Target, a GIY-YIG nuclease family protein from Bacteroidota: MFFVYVIKSRNFEFLYKGHCQDLEERLKQHNAGQTKSIKSYIPFDLIYHEQFESRPEAIKREKYFKSAAGRRYLKSKLAP

Starting antibody Fv, with heavy (HC) and light (LC) chains each numbered sequentially: VH: QVQLVESGPGRVKPSQTLSLTCTVSGDSVNFLFYPLNWIRQPAGKELEWIGRIILGRSTVYNPSLKSRVTISVDRSKNEFSLTLNSVTAADTAVYFCGRDDGSKGLLYWGQGTLVTVSS VL: AIQMTQSPSTLSASVGDRVTITCRASQDIIILLAWYQQKPGKAPKLLIYDADNLQSGVPTRFSGSGSGTEFTLTISSLQPDDFASYYCQQDIPPTTFGRGTKVEIK

Every structure and every verdict on binding was a prediction from a modeled interface, not a measurement.

## Candidate 1: HC 34

With Y to L at HC position 34, predicted affinity was lower than for the starting design. The tyrosine, in CDR-H1, had rested against target H49 and hydrogen-bonded to target Q51. Leucine kept the first contact but had no hydroxyl for the second, which probably explained the cost. The starting sequence remained the working design.

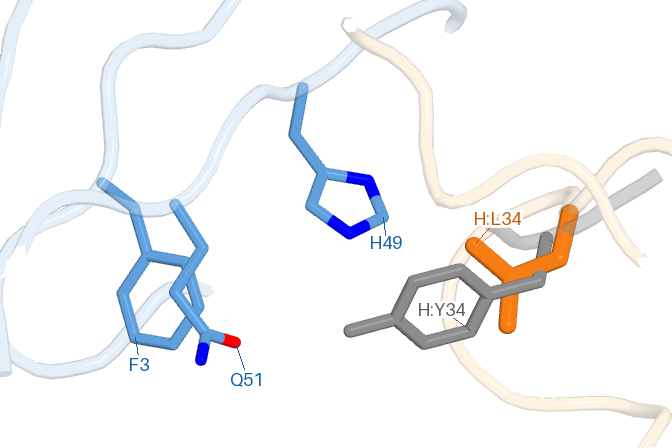
Y to L at HC position 34, with the old side chain gray, the new one orange, and target F3, H49 and Q51 blue. Throughout, dashed lines are the polar contacts of just the one model drawn; the text follows the consensus of the predictions, so the two can differ.

## Candidate 2: HC 103 and LC 92

It seemed that S to L at HC position 103, with I to G at LC position 92, left predicted affinity far lower. HC S103 had made a backbone hydrogen bond to target Y48 and touched E50 on the same strand, while LC I92 lay against target S76. The mutant could not be placed reliably on the target, and neither mutation could be blamed alone. Both were dropped.

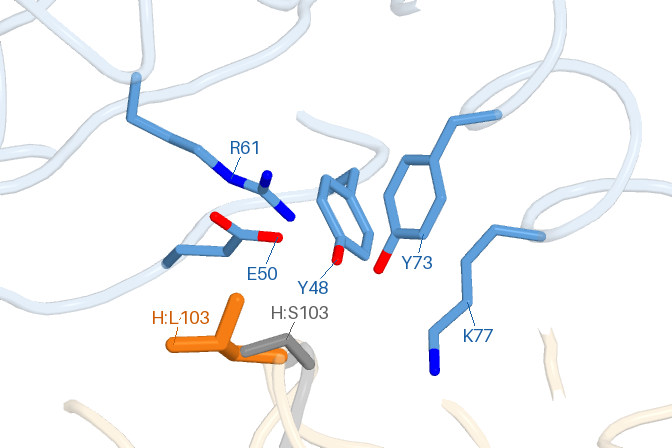
S to L at HC position 103, with target Y48, E50, R61, Y73 and K77.

## Candidate 3: HC 34 and 103

Once the HC carried Y to L at position 34 and S to H at position 103, it was predicted to bind far more loosely. No dependable complex emerged to show what became of the hydrogen bonds to target Q51 and Y48. The leucine alone had cost less, suggesting that the histidine added harm, at least in this pairing. Neither was kept.

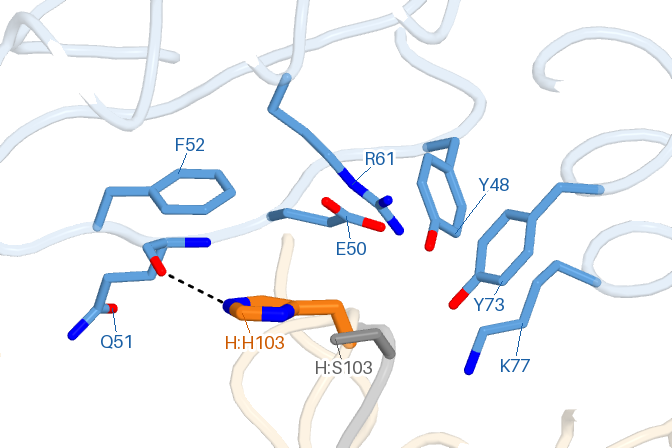
S to H at HC position 103, among target residues including Y48, E50 and Q51.

## Candidate 4: HC 30 and 33

Under N to S at HC position 30 and F to L at HC position 33, computed affinity moved upward. HC residue 30 only grazed target E24, before and after. HC F33 had packed against target L23, E24 and L46, whereas the smaller leucine just brushed target L46 and H49. Elsewhere, HC L55 replaced HC R57 against target I47, and HC S103 stopped packing against target E50.

The HC may have settled into a better hydrophobic match at target I47, although the two mutations' contributions could not be separated. Both entered the working design.

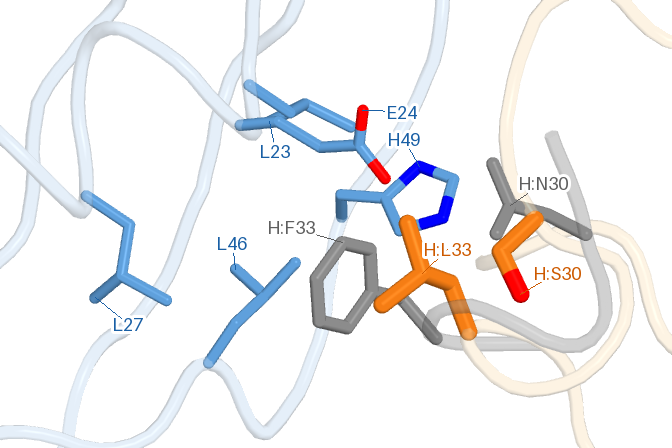
N to S at HC position 30 and F to L at HC position 33, with target L23, E24, L27, L46 and H49.

## Candidate 5: HC 57 and 103

For R to F at HC position 57 plus S to K at HC position 103, modeled affinity was far below that of the working design. HC R57 had been in slight contact with target D45, and HC S103 had held its backbone bond to target Y48. With no trustworthy binding geometry for the mutant, the cause stayed unresolved, and the pair was discarded.

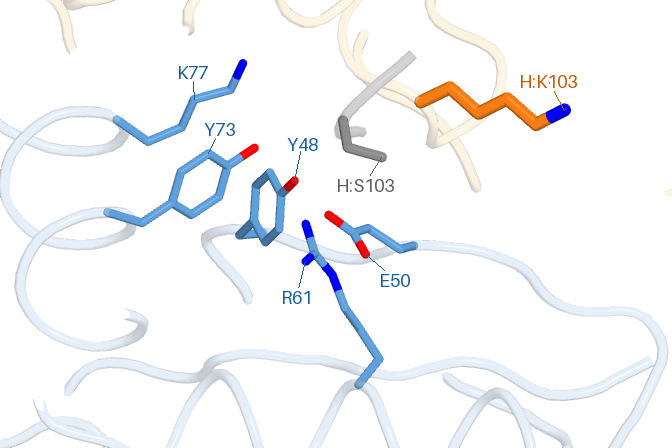
S to K at HC position 103, with target Y48, E50, R61, Y73 and K77.

## Candidate 6: LC 32

L to W at LC position 32 appeared to leave predicted affinity much lower. The leucine, in CDR-L1, had nestled against Y73, S76 and K77 on a target helix. The mutant found no convincing fit, plausibly because the large indole could not be accommodated in so snug a site. Leucine stayed.

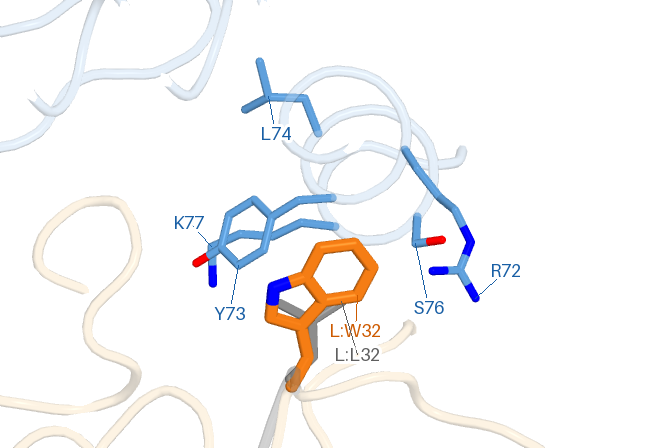
L to W at LC position 32, laid onto the earlier design's pose, with target R72, Y73, S76 and K77.

## Candidate 7: LC 93

Once P to D at LC position 93 was made, the binder was expected to hold the target far more loosely. The proline had only skimmed target S76, K77 and A79, so direct contacts hardly explained why the model no longer settled on a complex. Its rigid ring may have shaped CDR-L3 for the neighboring LC D91 and I92. The mutation was dropped.

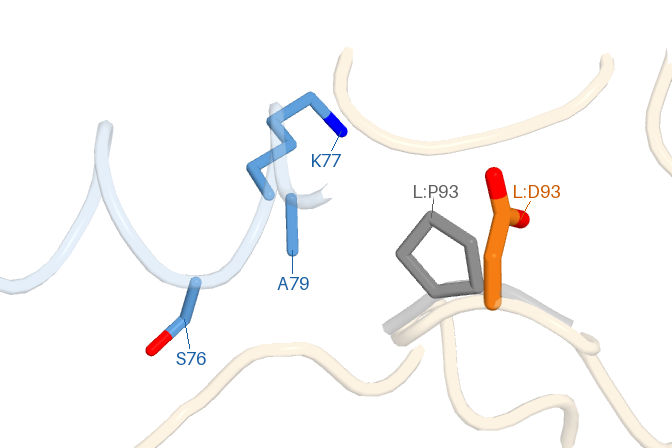
P to D at LC position 93, superimposed on the earlier design's pose, with target S76, K77 and A79.

## Candidate 8: HC 101 and LC 50

Under D to M at HC position 101 and D to K at LC position 50, computed affinity fell sharply. HC D101 had lacked a stable target contact, but LC D50 had formed a salt bridge with target R61 and both packed against and hydrogen-bonded to target Y73. The mutant's placement was uncertain. A positive charge facing arginine was the likelier problem, though it was not tested alone. Neither mutation was retained.

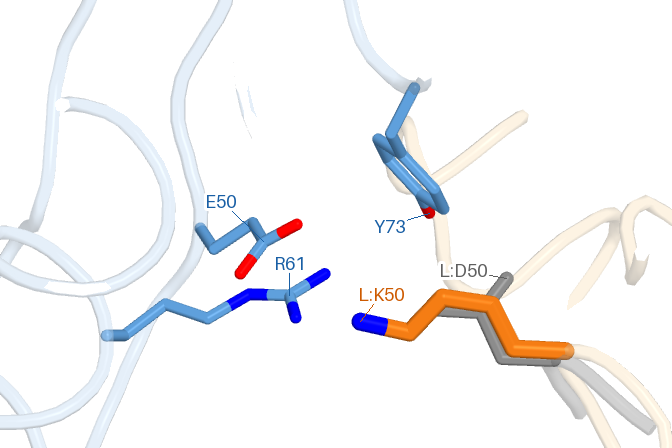
D to K at LC position 50, laid onto the earlier design's pose, with target E50, R61 and Y73.

## Candidate 9: HC 102 and LC 30

With G to V at HC position 102 and I to W at LC position 30, predicted affinity was far lower. The glycine's backbone had hydrogen-bonded to target K77, and the isoleucine had leaned on target R72. No reliable arrangement replaced these contacts. Valine may have restricted the CDR-H3 backbone, or tryptophan may have crowded the target helix. The working design was unchanged.

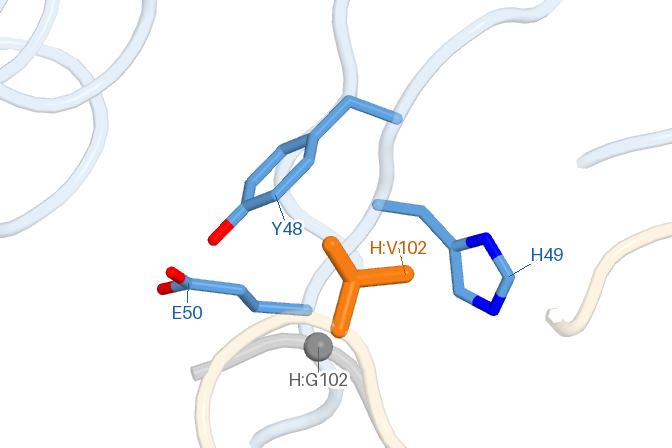
G to V at HC position 102, with target Y48, H49 and E50.

## Candidate 10: LC 93

It seemed that P to Y at LC position 93 left modeled affinity much lower. Proline's light contacts with target S76, K77 and A79 gave way to an ill-defined complex. An aromatic residue had now fared like a small acidic one, supporting the inference that losing proline's backbone constraint mattered more than the replacement. Proline was kept.

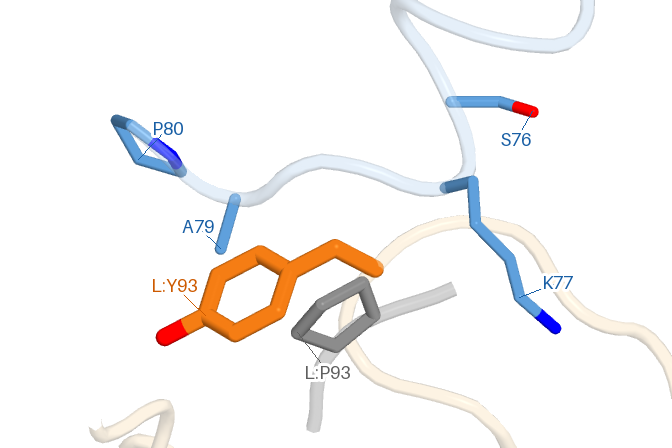
P to Y at LC position 93, with target S76, K77, A79 and P80.

## Candidate 11: HC 101

Once D to E at HC position 101 was introduced, the binder was predicted to bind more tightly. Aspartate had made no lasting contact from this CDR-H3 position, while glutamate just reached target Q51. The extra methylene may have allowed a weak polar interaction with no change in charge, although so faint a contact was only a partial explanation. The mutation joined the working design.

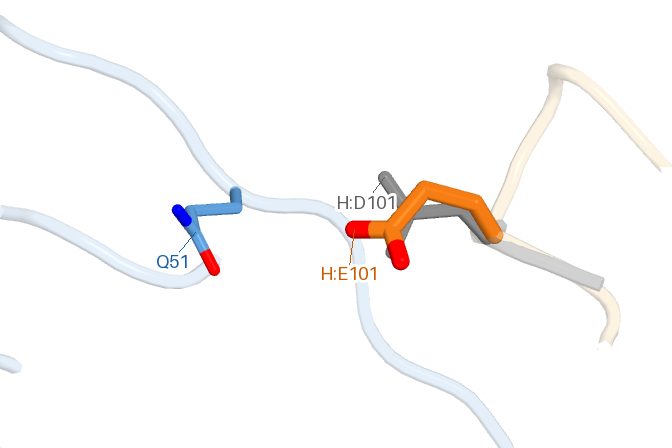
D to E at HC position 101, with target Q51.

## Candidate 12: LC 91

Under D to Y at LC position 91, expected affinity dropped steeply. The aspartate had formed a salt bridge with target K77, and the mutant had no well-supported position on the target. Tyrosine removed the complementary charge and added bulk near a lysine also engaged by LC L32 and HC G102; either effect could have contributed. Aspartate stayed.

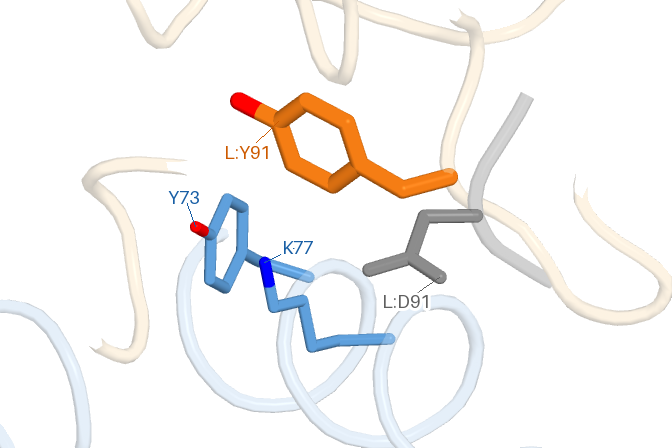
D to Y at LC position 91, with target Y73 and K77.

## Candidate 13: LC 50

For D to E at LC position 50, predicted affinity was lower than for the working design. Glutamate preserved the packing and hydrogen bond with target Y73 but lost the salt bridge to target R61. Negative charge alone was apparently insufficient at this CDR-L2 site, where the shorter aspartate could serve both partners. The mutation was not carried forward.

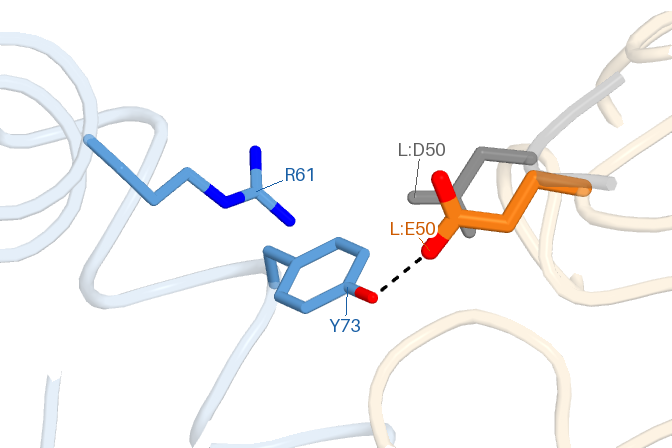
D to E at LC position 50, with target R61 and Y73.

## Candidate 14: HC 103 and LC 91

Together, S to G at HC position 103 and D to L at LC position 91 appeared to leave computed affinity far lower. The original residues had supplied the backbone bond to target Y48 and the salt bridge to target K77, and the mutant yielded no credible complex. Loss of the acid fitted candidate 12, but glycine could also have loosened CDR-H3. Both were set aside.

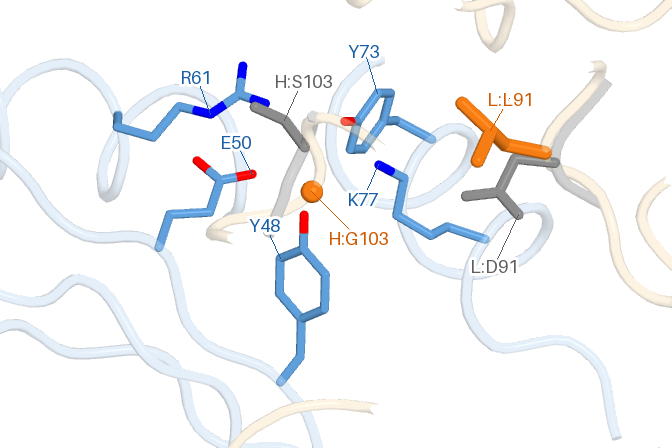
S to G at HC position 103 and D to L at LC position 91, with target Y48, E50, R61, Y73 and K77.

## Candidate 15: HC 54

Once I to L at HC position 54 was in place, the modeled binder held the target more tightly. Isoleucine had made no consistent contact, whereas leucine packed against target I47. HC V29 also gained packing against target F3, while HC L33 lost a backbone hydrogen bond to target H49. Moving the side-chain branch one carbon outward probably let CDR-H2 meet the hydrophobic strand residue more closely. This became the working design.

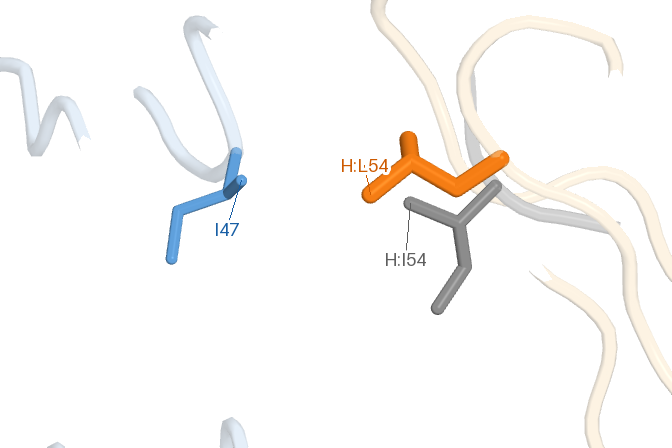
I to L at HC position 54, with target I47.

## Candidate 16: HC 34

Under Y to P at HC position 34, predicted affinity moved far downward. In the working design, the tyrosine both packed against and hydrogen-bonded to target H49; proline maintained no contact. HC L54 also came away from target I47, and HC L55 from target D45. Besides removing the aromatic ring and hydroxyl, proline may have distorted CDR-H1 enough to shift the adjacent loop. Tyrosine was retained.

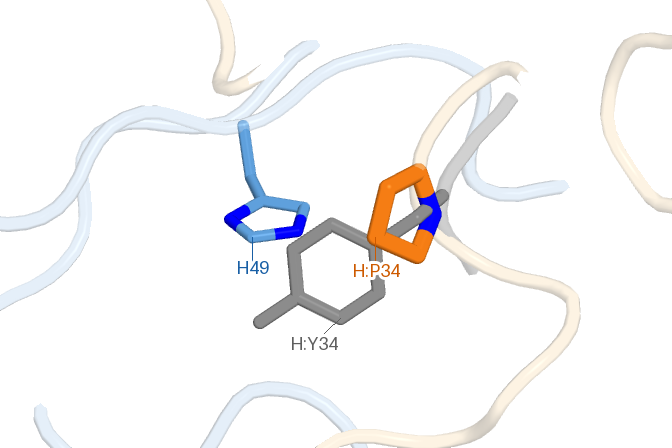
Y to P at HC position 34, with target H49.

## Candidate 17: HC 29

With V to L at HC position 29, computed affinity was much lower. Valine's packing against target F3 disappeared, and leucine found no steady partner. Target D45 lost both its contact with HC L55 and its salt bridge with HC R57. That arginine moved away from the like-charged target R10 and onto target I47, and HC L33 regained its backbone bond to target H49, evidently without compensating. The longer side chain seemed to have repositioned the HC loops, and it was dropped.

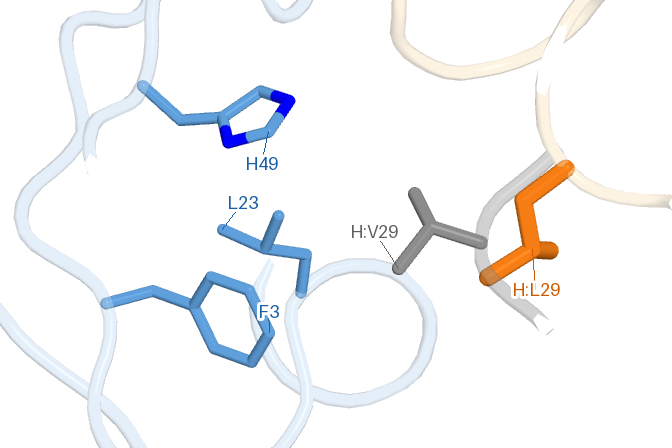
V to L at HC position 29, with target F3, L23 and H49.

## Candidate 18: HC 54

It seemed that L to F at HC position 54 left predicted affinity lower. Phenylalanine still lay against target I47, but HC V29 lost target F3 and HC L55 lost target D45. In exchange, HC L33 gained packing against target E24 and a backbone bond to target H49, and HC Y34 gained a hydrogen bond to target Q51. The larger ring probably shifted the HC into a less favorable overall fit. Leucine stayed.

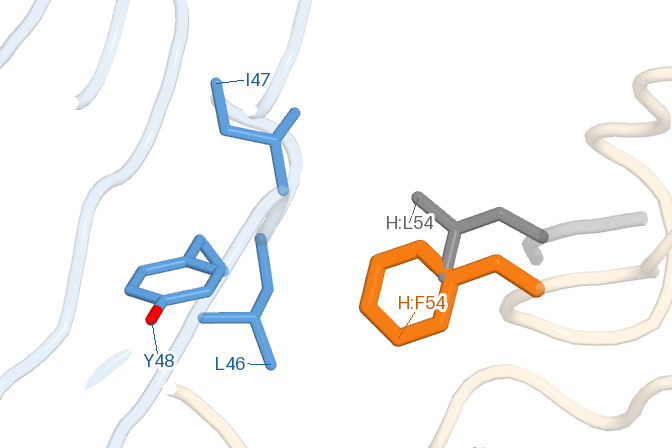
L to F at HC position 54, with target L46, I47 and Y48.

## Final design

The best design overall was candidate 15: VH: QVQLVESGPGRVKPSQTLSLTCTVSGDSVSFLLYPLNWIRQPAGKELEWIGRILLGRSTVYNPSLKSRVTISVDRSKNEFSLTLNSVTAADTAVYFCGRDEGSKGLLYWGQGTLVTVSS VL: AIQMTQSPSTLSASVGDRVTITCRASQDIIILLAWYQQKPGKAPKLLIYDADNLQSGVPTRFSGSGSGTEFTLTISSLQPDDFASYYCQQDIPPTTFGRGTKVEIK

It carried four HC mutations: N to S at position 30, F to L at position 33, I to L at position 54 and D to E at position 101. Its predicted binding was far better than at the start, and its interface was modeled with confidence.

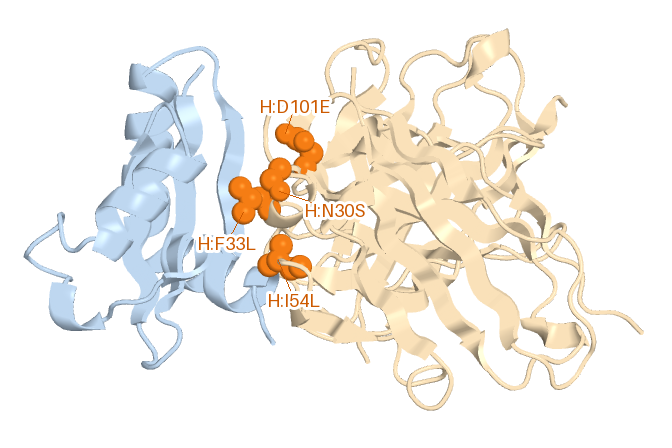
The whole final complex, with the target pale blue, the binder pale orange, and side chains that differ from the start as orange spheres.

## What the predictions favored

Along the target's helices, the predictions favored LC acids facing basic residues: LC D28 with target R72, LC D50 with target R61, and LC D91 with target K77. At LC position 50, aspartate was preferred even to glutamate. Aliphatic LC I30, I31, L32 and I92 covered target R72, Y73, S76 and K77, with LC P93 probably holding its loop in shape.

Along the target's strands, they favored closely sized hydrophobic residues: HC V29 on target F3, HC L54 on target I47, and HC Y34, which also hydrogen-bonded, on target H49. HC L55 and R57 engaged target D45, despite the nearby positive charge of target R10, and glutamate was preferred to aspartate at HC position 101. HC G102 and S103 made backbone bonds to target K77 and Y48 and looked worth preserving, though neither was mutated alone.

The predictions argued against extra bulk at HC positions 29 and 54 or LC position 32, against giving up the LC salt bridges, and against replacing HC Y34 or LC P93. They favored modest changes in HC side-chain size and branching, with the LC left intact.